# A nanobody meets ribonuclease VapC

An aspartate sits on a strand of our target, with a loop on one side and a patch of small, mostly nonpolar residues on the other. That target is ribonuclease VapC from Salinarimonas, and our binder is a nanobody. Every structure and binding effect here is computed, and none is measured.

Here is the target: METDGDLLDGTTAYLDANILIAFVERRHERLLGIVARARAGRISLVTSELTLAEVIVGPMRDGASELLSQYRELFSQPDLLDVAPVTRAVLERSGEIRAGDGVKLADAIHLATAEIAGCKVFLSSDRRIRPRAPMIRIGIEAVVDGR

And here is the starting nanobody: QVQLQESGGGLVQAGGSLTLSCAVSGLISSINLVGWFRQAPGKEREFVAAIRWNYEYPYYTDSVKGRFTISRDNAKNTVFLQMNSLKPEDTAVYYCAAATRRSGNRISKADGYDYWGQGTQVTVSS

Backbone model:
Amino acid sequence: METDGDLLDGTTAYLDANILIAFVERRHERLLGIVARARAGRISLVTSELTLAEVIVGPMRDGASELLSQYRELFSQPDLLDVAPVTRAVLERSGEIRAGDGVKLADAIHLATAEIAGCKVFLSSDRRIRPRAPMIRIGIEAVVDGR
Amino acid sequence: QVQLQESGGGLVQAGGSLTLSCAVSGLISSINLVGWFRQAPGKEREFVAAIRWNYEYPYYTDSVKGRFTISRDNAKNTVFLQMNSLKPEDTAVYYCAAATRRSGNRISKADGYDYWGQGTQVTVSS
Repeated sequence: METDGDLLDGTTAYLDANILIAFVERRHERLLGIVARARAGRISLVTSELTLAEVIVGPMRDGASELLSQYRELFSQPDLLDVAPVTRAVLERSGEIRAGDGVKLADAIHLATAEIAGCKVFLSSDRRIRPRAPMIRIGIEAVVDGR
Repeated sequence: QVQLQESGGGLVQAGGSLTLSCAVSGLISSINLVGWFRQAPGKEREFVAAIRWNYEYPYYTDSVKGRFTISRDNAKNTVFLQMNSLKPEDTAVYYCAAATRRSGNRISKADGYDYWGQGTQVTVSS
């Protein structure tokens, strides 16, 4: 049957740290499907170098070397995952977002990165994240519900 | 609806340098990547370098890392490939290519690029 994944084909989707953790560590089936479509060139996936810093803290603290290697490998596949730099333009835009919306610095950097990279979708489970139009937030639970 | 025009090719001795240019025109707002591919006689077209249009992040194939630099001139919508320490193995026709966001993140694959220039010859003599 049709899924929200069909509505994502041909778009550019930004993934935050929690989404990547769900993919790598919990192997969430919907995220496995989204990543498979990205490998096939049907979806452009974008994240930030900041996201790398966020996802490796746990594995480094715990000495989980295999998990750390999995993140390093994922972030080294630019044909699959576009890992955007944290530029001055990103940081200045994140400041504007924070001044207007009061979000945490990390969230503002993710939002600014998604804007500058030209993402149409911000994939996040955090309903408090409010991207500026025309970008929309889609939660993985909403994809499951077929709304 | 995107046009690409290469220039700057030529003959150069091994160890020399050359700068290729790619002028980009048309529907610029649709572009995600601009890259360079090359094709030597009898070989398949291969990836050389690309730059993310919006934030100007470069990617390189291993054999050119440290020798080639890709950059963008924002004011002129021009992408440059600065080629240093050239080797006879770099001899090829160099093509500029552009990809839209509808092509996913296929940086190193020719079939991920929607628009192509006509190519410029680079010949590196030993």

We number sequentially along each chain, without an antibody numbering scheme. Our aspartate is target Asp82, which Arg52 and Tyr55 reach from the nanobody's CDR2 loop. CDR3 lies against the target's Ser44 strand and its Pro78–Asp79 loop. Each trial mutates the working design, meaning the best one so far.

## CDR3 between strand and loop

We begin with serine 103 to arginine, which is predicted to benefit binding. The serine only grazes target Gly41, and the arginine grazes Gly41 and Ser44. Nearby, binder Arg102 gains contacts with target Thr12 and Ala117, and binder Gly104 forms a backbone hydrogen bond with target Gly41, although binder Arg52 stops packing against Asp82. The benefit may therefore be indirect. We keep the mutation.

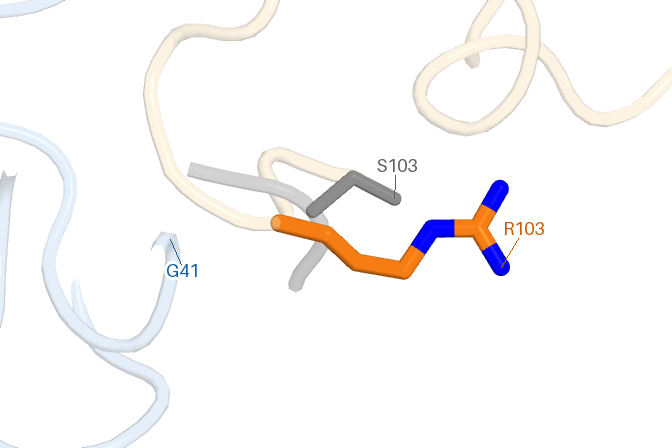
Serine 103 to arginine near target Gly41, with the old side chain gray, the new one orange and the target blue. Here and below, any dashes link polar atoms that lie close in one sampled model; only those that persist from model to model count as bonds in the text.

Next we compare arginine 102 to leucine plus arginine 106 to leucine with the working design, and the computed outcome is strongly negative. Arg102 forms a salt bridge with target Asp82, and Arg106 hydrogen-bonds to the backbone of target Ala40. Leucine side chains can do neither, but the variant cannot be placed reliably, and we cannot divide the blame.

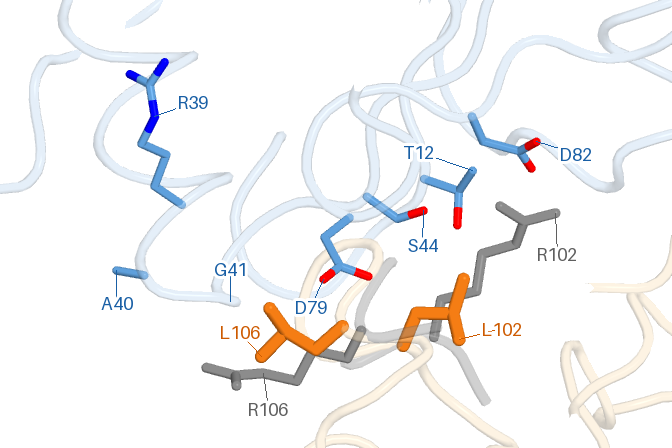
Arginines 102 and 106 to leucine, with target Thr12, Ala40, Ser44 and Asp82.

As a result of asparagine 105 to arginine, much predicted affinity is lost. The asparagine rests against target Ser44 and Asp79 and hydrogen-bonds to the backbone of Leu45 and Leu80. The variant has no dependable model, but arginine is plausibly too long for this niche.

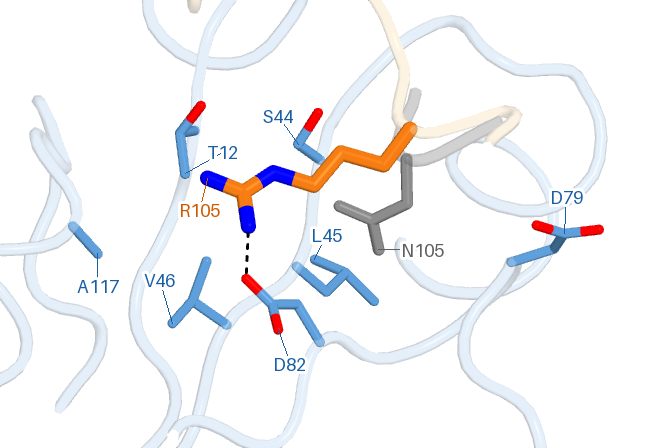
Asparagine 105 to arginine, among target Ser44, Leu45, Asp79 and Asp82.

Applied to the same design, asparagine 105 to tyrosine is predicted to be highly detrimental. Again the binding arrangement is uncertain. Since two quite different large residues fail, we infer that the site favors a compact amide linking two stretches of target backbone.

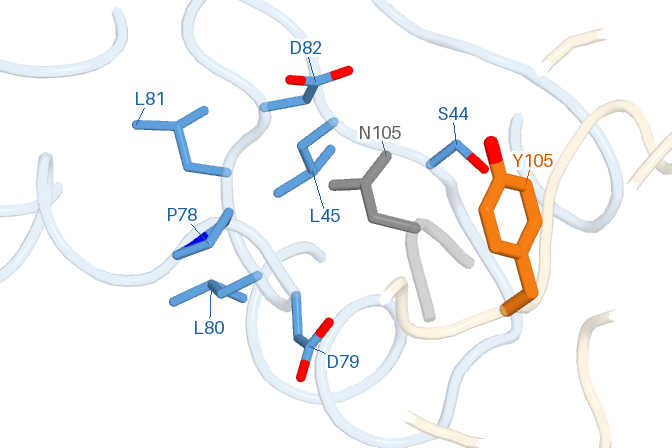
Asparagine 105 to tyrosine, laid onto the earlier design's pose beside target Ser44, Leu45, Asp79 and Leu80.

For serine 108 to aspartate, the computed comparison is sharply negative. Ser108 hydrogen-bonds to target Asp79 through both backbone and side chain. We have no trustworthy new contacts, but replacing a hydroxyl donor with a carboxylate probably sets two negative charges against each other.

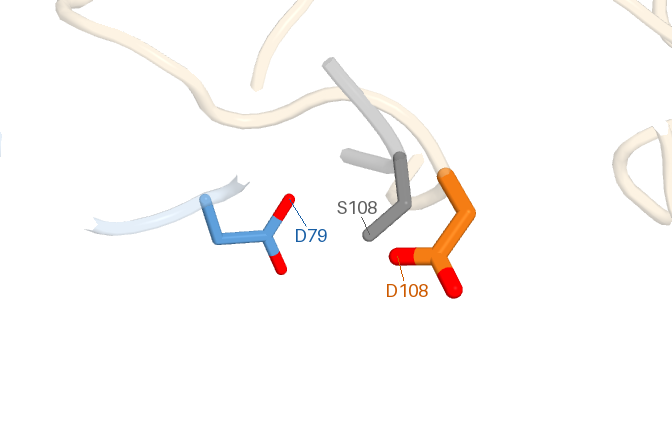
Serine 108 to aspartate beside target Asp79.

With arginine 102 to glycine and isoleucine 107 to leucine, predicted affinity is gained. Position 102 gives up its side-chain contacts, including the Asp82 salt bridge, for a backbone hydrogen bond to target Ser44. Leu107 preserves the isoleucine's contacts with target Pro78 and Asp79. Binder Arg52 now packs against Asp82 and bonds to the backbone of Pro78. Perhaps glycine lets the loop settle along the strand, though this trial cannot separate the mutations. Both go forward.

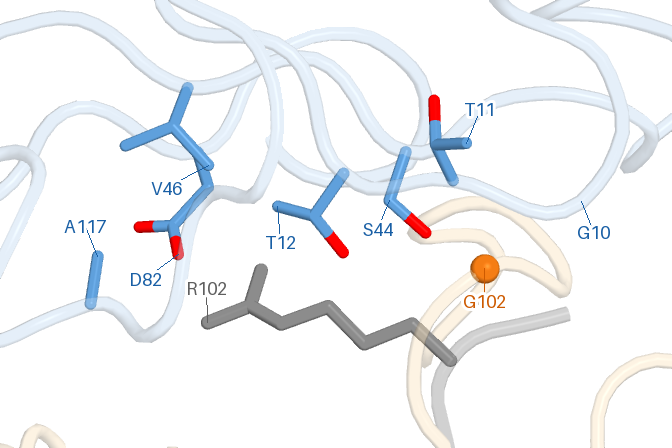
Arginine 102 to glycine, with target Thr12, Ser44, Asp82 and Ala117.

## CDR2 and the surfaces around two prolines

Together, tyrosine 59 to asparagine in CDR2 and leucine 107 to glycine in CDR3 are predicted to harm binding severely. Both original side chains lie against target Pro78. The variant finds no convincing placement, and stripping the nonpolar cover from that proline ring is a likely cause.

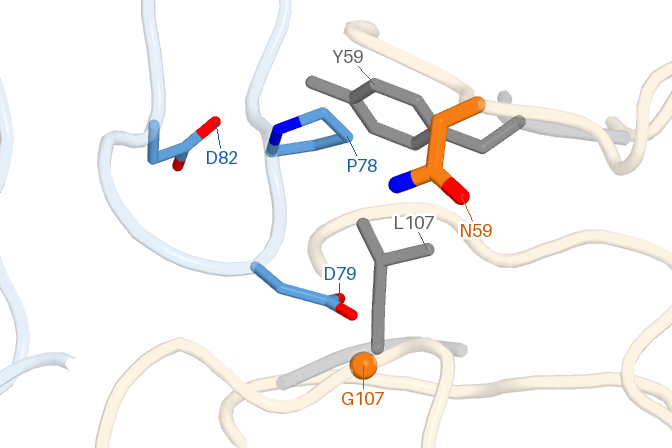
Tyrosine 59 to asparagine and leucine 107 to glycine, with target Pro78, Asp79 and Asp82.

Now set tyrosine 55 to phenylalanine plus alanine 99 to isoleucine against the working design: the computed outcome is positive. Without its hydroxyl, the ring loses its hydrogen bond to target Asp82. It keeps target Ala84, Pro85 and Ala117 and reaches Val90 and Ile116, a greasy patch that should suit phenylalanine. Position 99, in CDR3, has no lasting target contact either way, though it could contribute indirectly. We keep both.

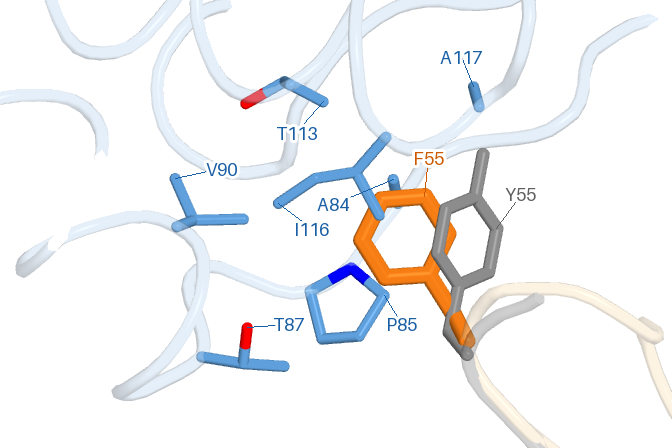
Tyrosine 55 to phenylalanine, among target Ala84, Pro85, Val90, Ile116 and Ala117.

Following tyrosine 57 to serine, the nanobody gains predicted affinity. The tyrosine has no consistent partner, and the serine merely brushes target Pro85, so the contacts don't explain the gain. Ser57 joins the working design.

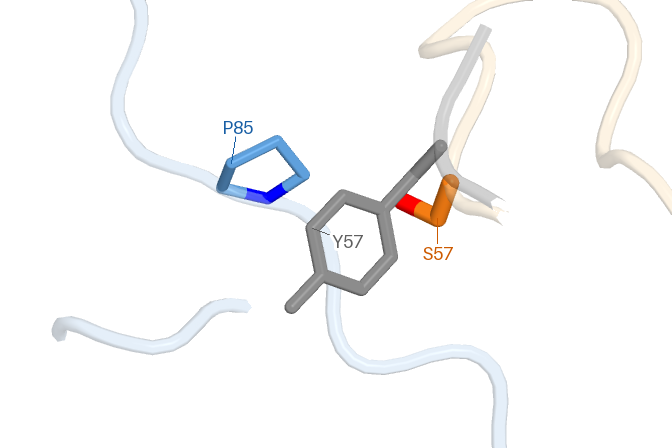
Tyrosine 57 to serine near target Pro85.

## Along the target's strands

Back in CDR3, arginine 103 to glycine is predicted to be neutral for binding. Either residue hydrogen-bonds to target Ser44 through its backbone, which suggests that the side chain matters little in the present loop. The working design retains arginine.

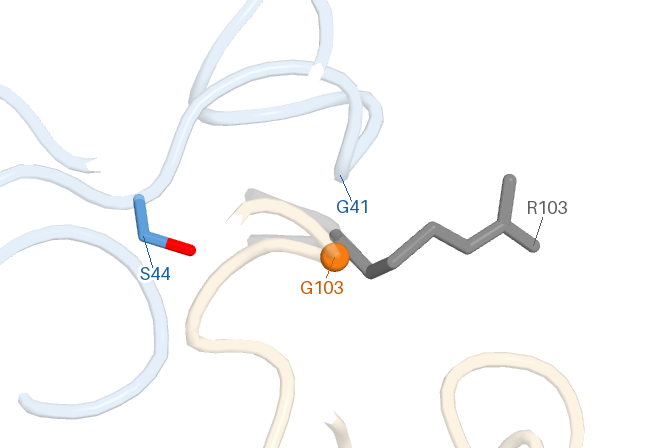
Arginine 103 to glycine, with target Gly41 and Ser44.

We compute asparagine 54 to leucine with glycine 102 to arginine, and the outcome is strongly negative. In CDR2, Asn54 hydrogen-bonds to the backbone of target Ile116 and Ala117, whereas leucine just leans on Ala117. Gly102 makes backbone bonds to target Thr12 and Ser44, whereas arginine loses them and approaches the like charge of target Lys120. Either change could hurt.

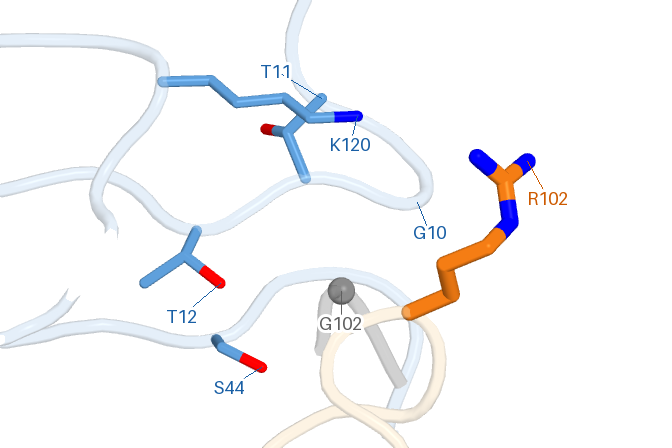
Glycine 102 to arginine, with target Thr12, Ser44 and Lys120.

As a result of asparagine 32 to aspartate and serine 57 to glutamate, modelled affinity is lost. Asn32, in CDR1, skims target Ser44, while the aspartate sits near target Asp82. Position 57 stays in faint contact with target Pro85. Repulsion from Asp82 is the natural suspect, although neither mutation is tried alone.

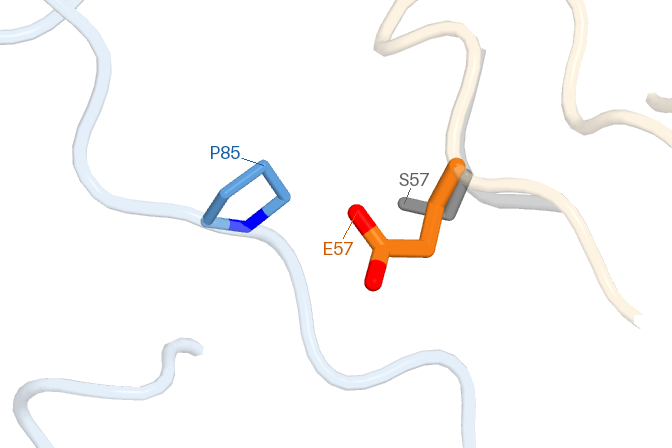
Serine 57 to glutamate near target Pro85.

Applied together, glycine 102 to arginine and leucine 107 to isoleucine are expected to be very detrimental. Arg102 trades the bonds to target Thr12 and Ser44 for a glancing contact with Gly10. Ile107 keeps leucine's partners, but binder Asn54 loses its bond to target Ala117, and binder Arg106 its backbone bond to target Asp79. The disturbance seems to spread across both loops.

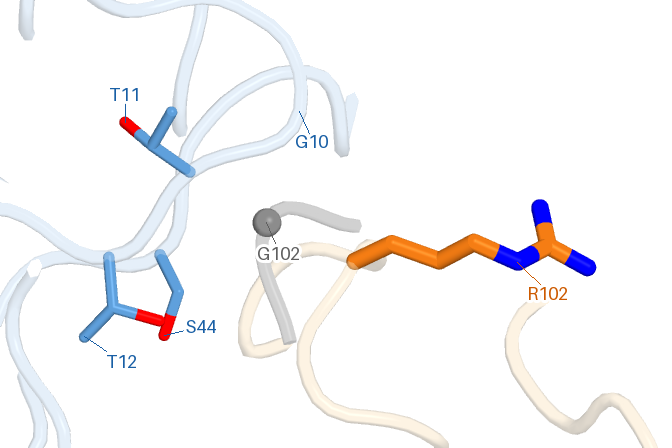
Glycine 102 to arginine, with target Gly10, Thr11, Thr12 and Ser44.

What about glycine 102 to arginine alone? The computed outcome is negative, though less so than for either pair. Arginine again nears target Lys120, and the backbone bonds from binder positions 102, 103 and 106 disappear. Binder Arg101 gains bonds to target Thr12 and Ala117, apparently without compensating. This isolates a preference for glycine over arginine and suggests that the companion mutations add costs of their own.

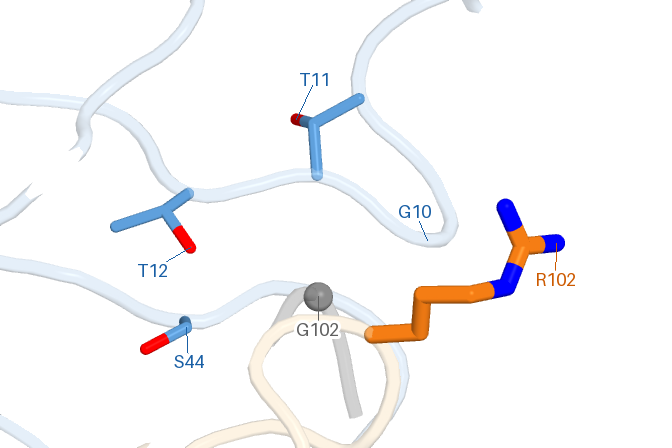
Glycine 102 to arginine beside target Thr12 and Ser44.

## From the Pro78 loop to the helices

With arginine 106 to leucine and leucine 107 to histidine, predicted affinity falls steeply. Both original residues bond through their backbones to target Asp79, and Leu107 covers target Pro78. Polar histidine may cover it poorly, but the variant's placement is unresolved. Leu106 also features in an earlier failed pair, so either could be responsible.

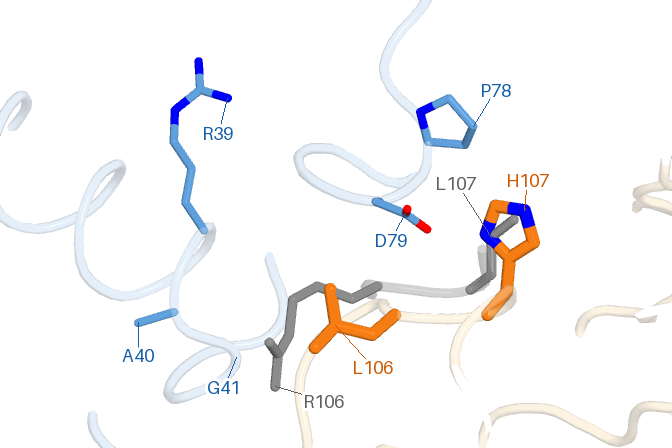
Arginine 106 to leucine and leucine 107 to histidine, with target Ala40, Gly41, Pro78 and Asp79.

In CDR2, arginine 52 to glycine is predicted to be severely detrimental. Arg52 supplies a salt bridge to target Asp82 and a hydrogen bond to the backbone of target Pro78. Glycine holds on to nothing, and CDR3 also loses bonds to target Thr12 and Asp79. The arginine appears to steady more than its own corner.

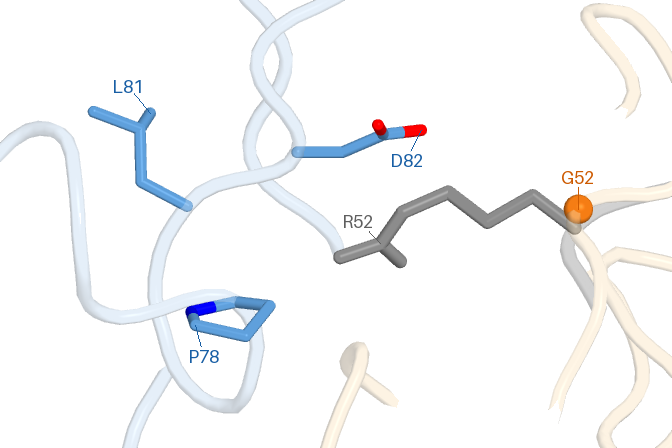
Arginine 52 to glycine, with target Pro78, Leu81 and Asp82.

Compared with the working design, phenylalanine 55 to leucine plus glycine 102 to alanine gives a strongly negative computed outcome. Phe55 by now spans the nonpolar patch along with target Thr87 and Thr113, while Gly102 bonds to target Thr12 and Ser44. Leucine may underfill the patch, or alanine's methyl may crowd the strands. With paired mutations and no reliable structure, we cannot tell.

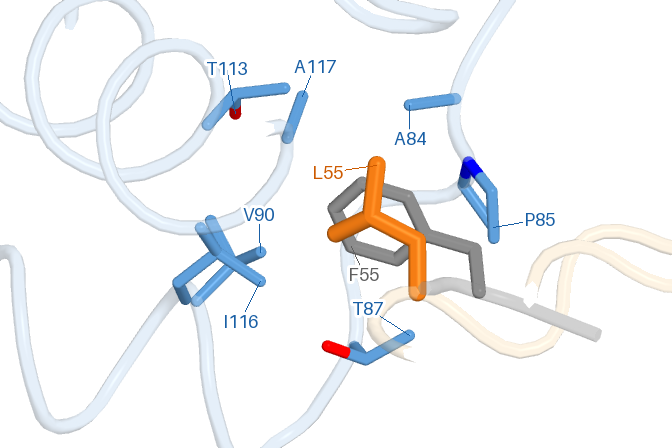
Phenylalanine 55 to leucine, among target Ala84, Pro85, Thr87, Val90, Thr113, Ile116 and Ala117.

## The whole interface

The best design carries tyrosine 55 to phenylalanine, tyrosine 57 to serine, alanine 99 to isoleucine, arginine 102 to glycine, serine 103 to arginine and isoleucine 107 to leucine. It is predicted to bind far better than the start, with a confidently modelled interface.

Here is its sequence: QVQLQESGGGLVQAGGSLTLSCAVSGLISSINLVGWFRQAPGKEREFVAAIRWNFESPYYTDSVKGRFTISRDNAKNTVFLQMNSLKPEDTAVYYCAAITRGRGNRLSKADGYDYWGQGTQVTVSS

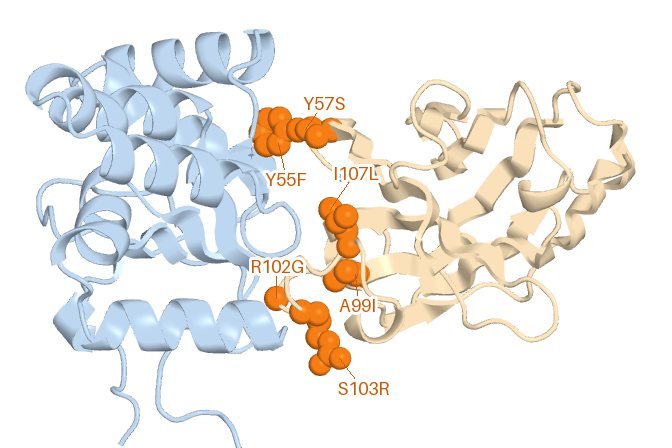
The final complex, with the target pale blue, the binder pale orange and side chains that differ from the start as orange spheres.

So what does this target want? In CDR2, the predictions favor arginine at 52 to meet target Asp82. With less certainty, because the evidence comes from paired mutations, they favor a hydrogen-bonding amide at 54 and a nonpolar aromatic ring at 55.

In CDR3, they favor a backbone that can bond along target Thr12, Ser44 and Asp79, with glycine at binder position 102, a compact asparagine at 105 and serine's hydroxyl at 108. Binder Leu107 and Tyr59 appear to provide useful cover for target Pro78, while position 103 accepts arginine or glycine.

The predictions advise against bulk at 102 or 105, against uncovering that proline, and against bringing acidic side chains up to target Asp79 or Asp82.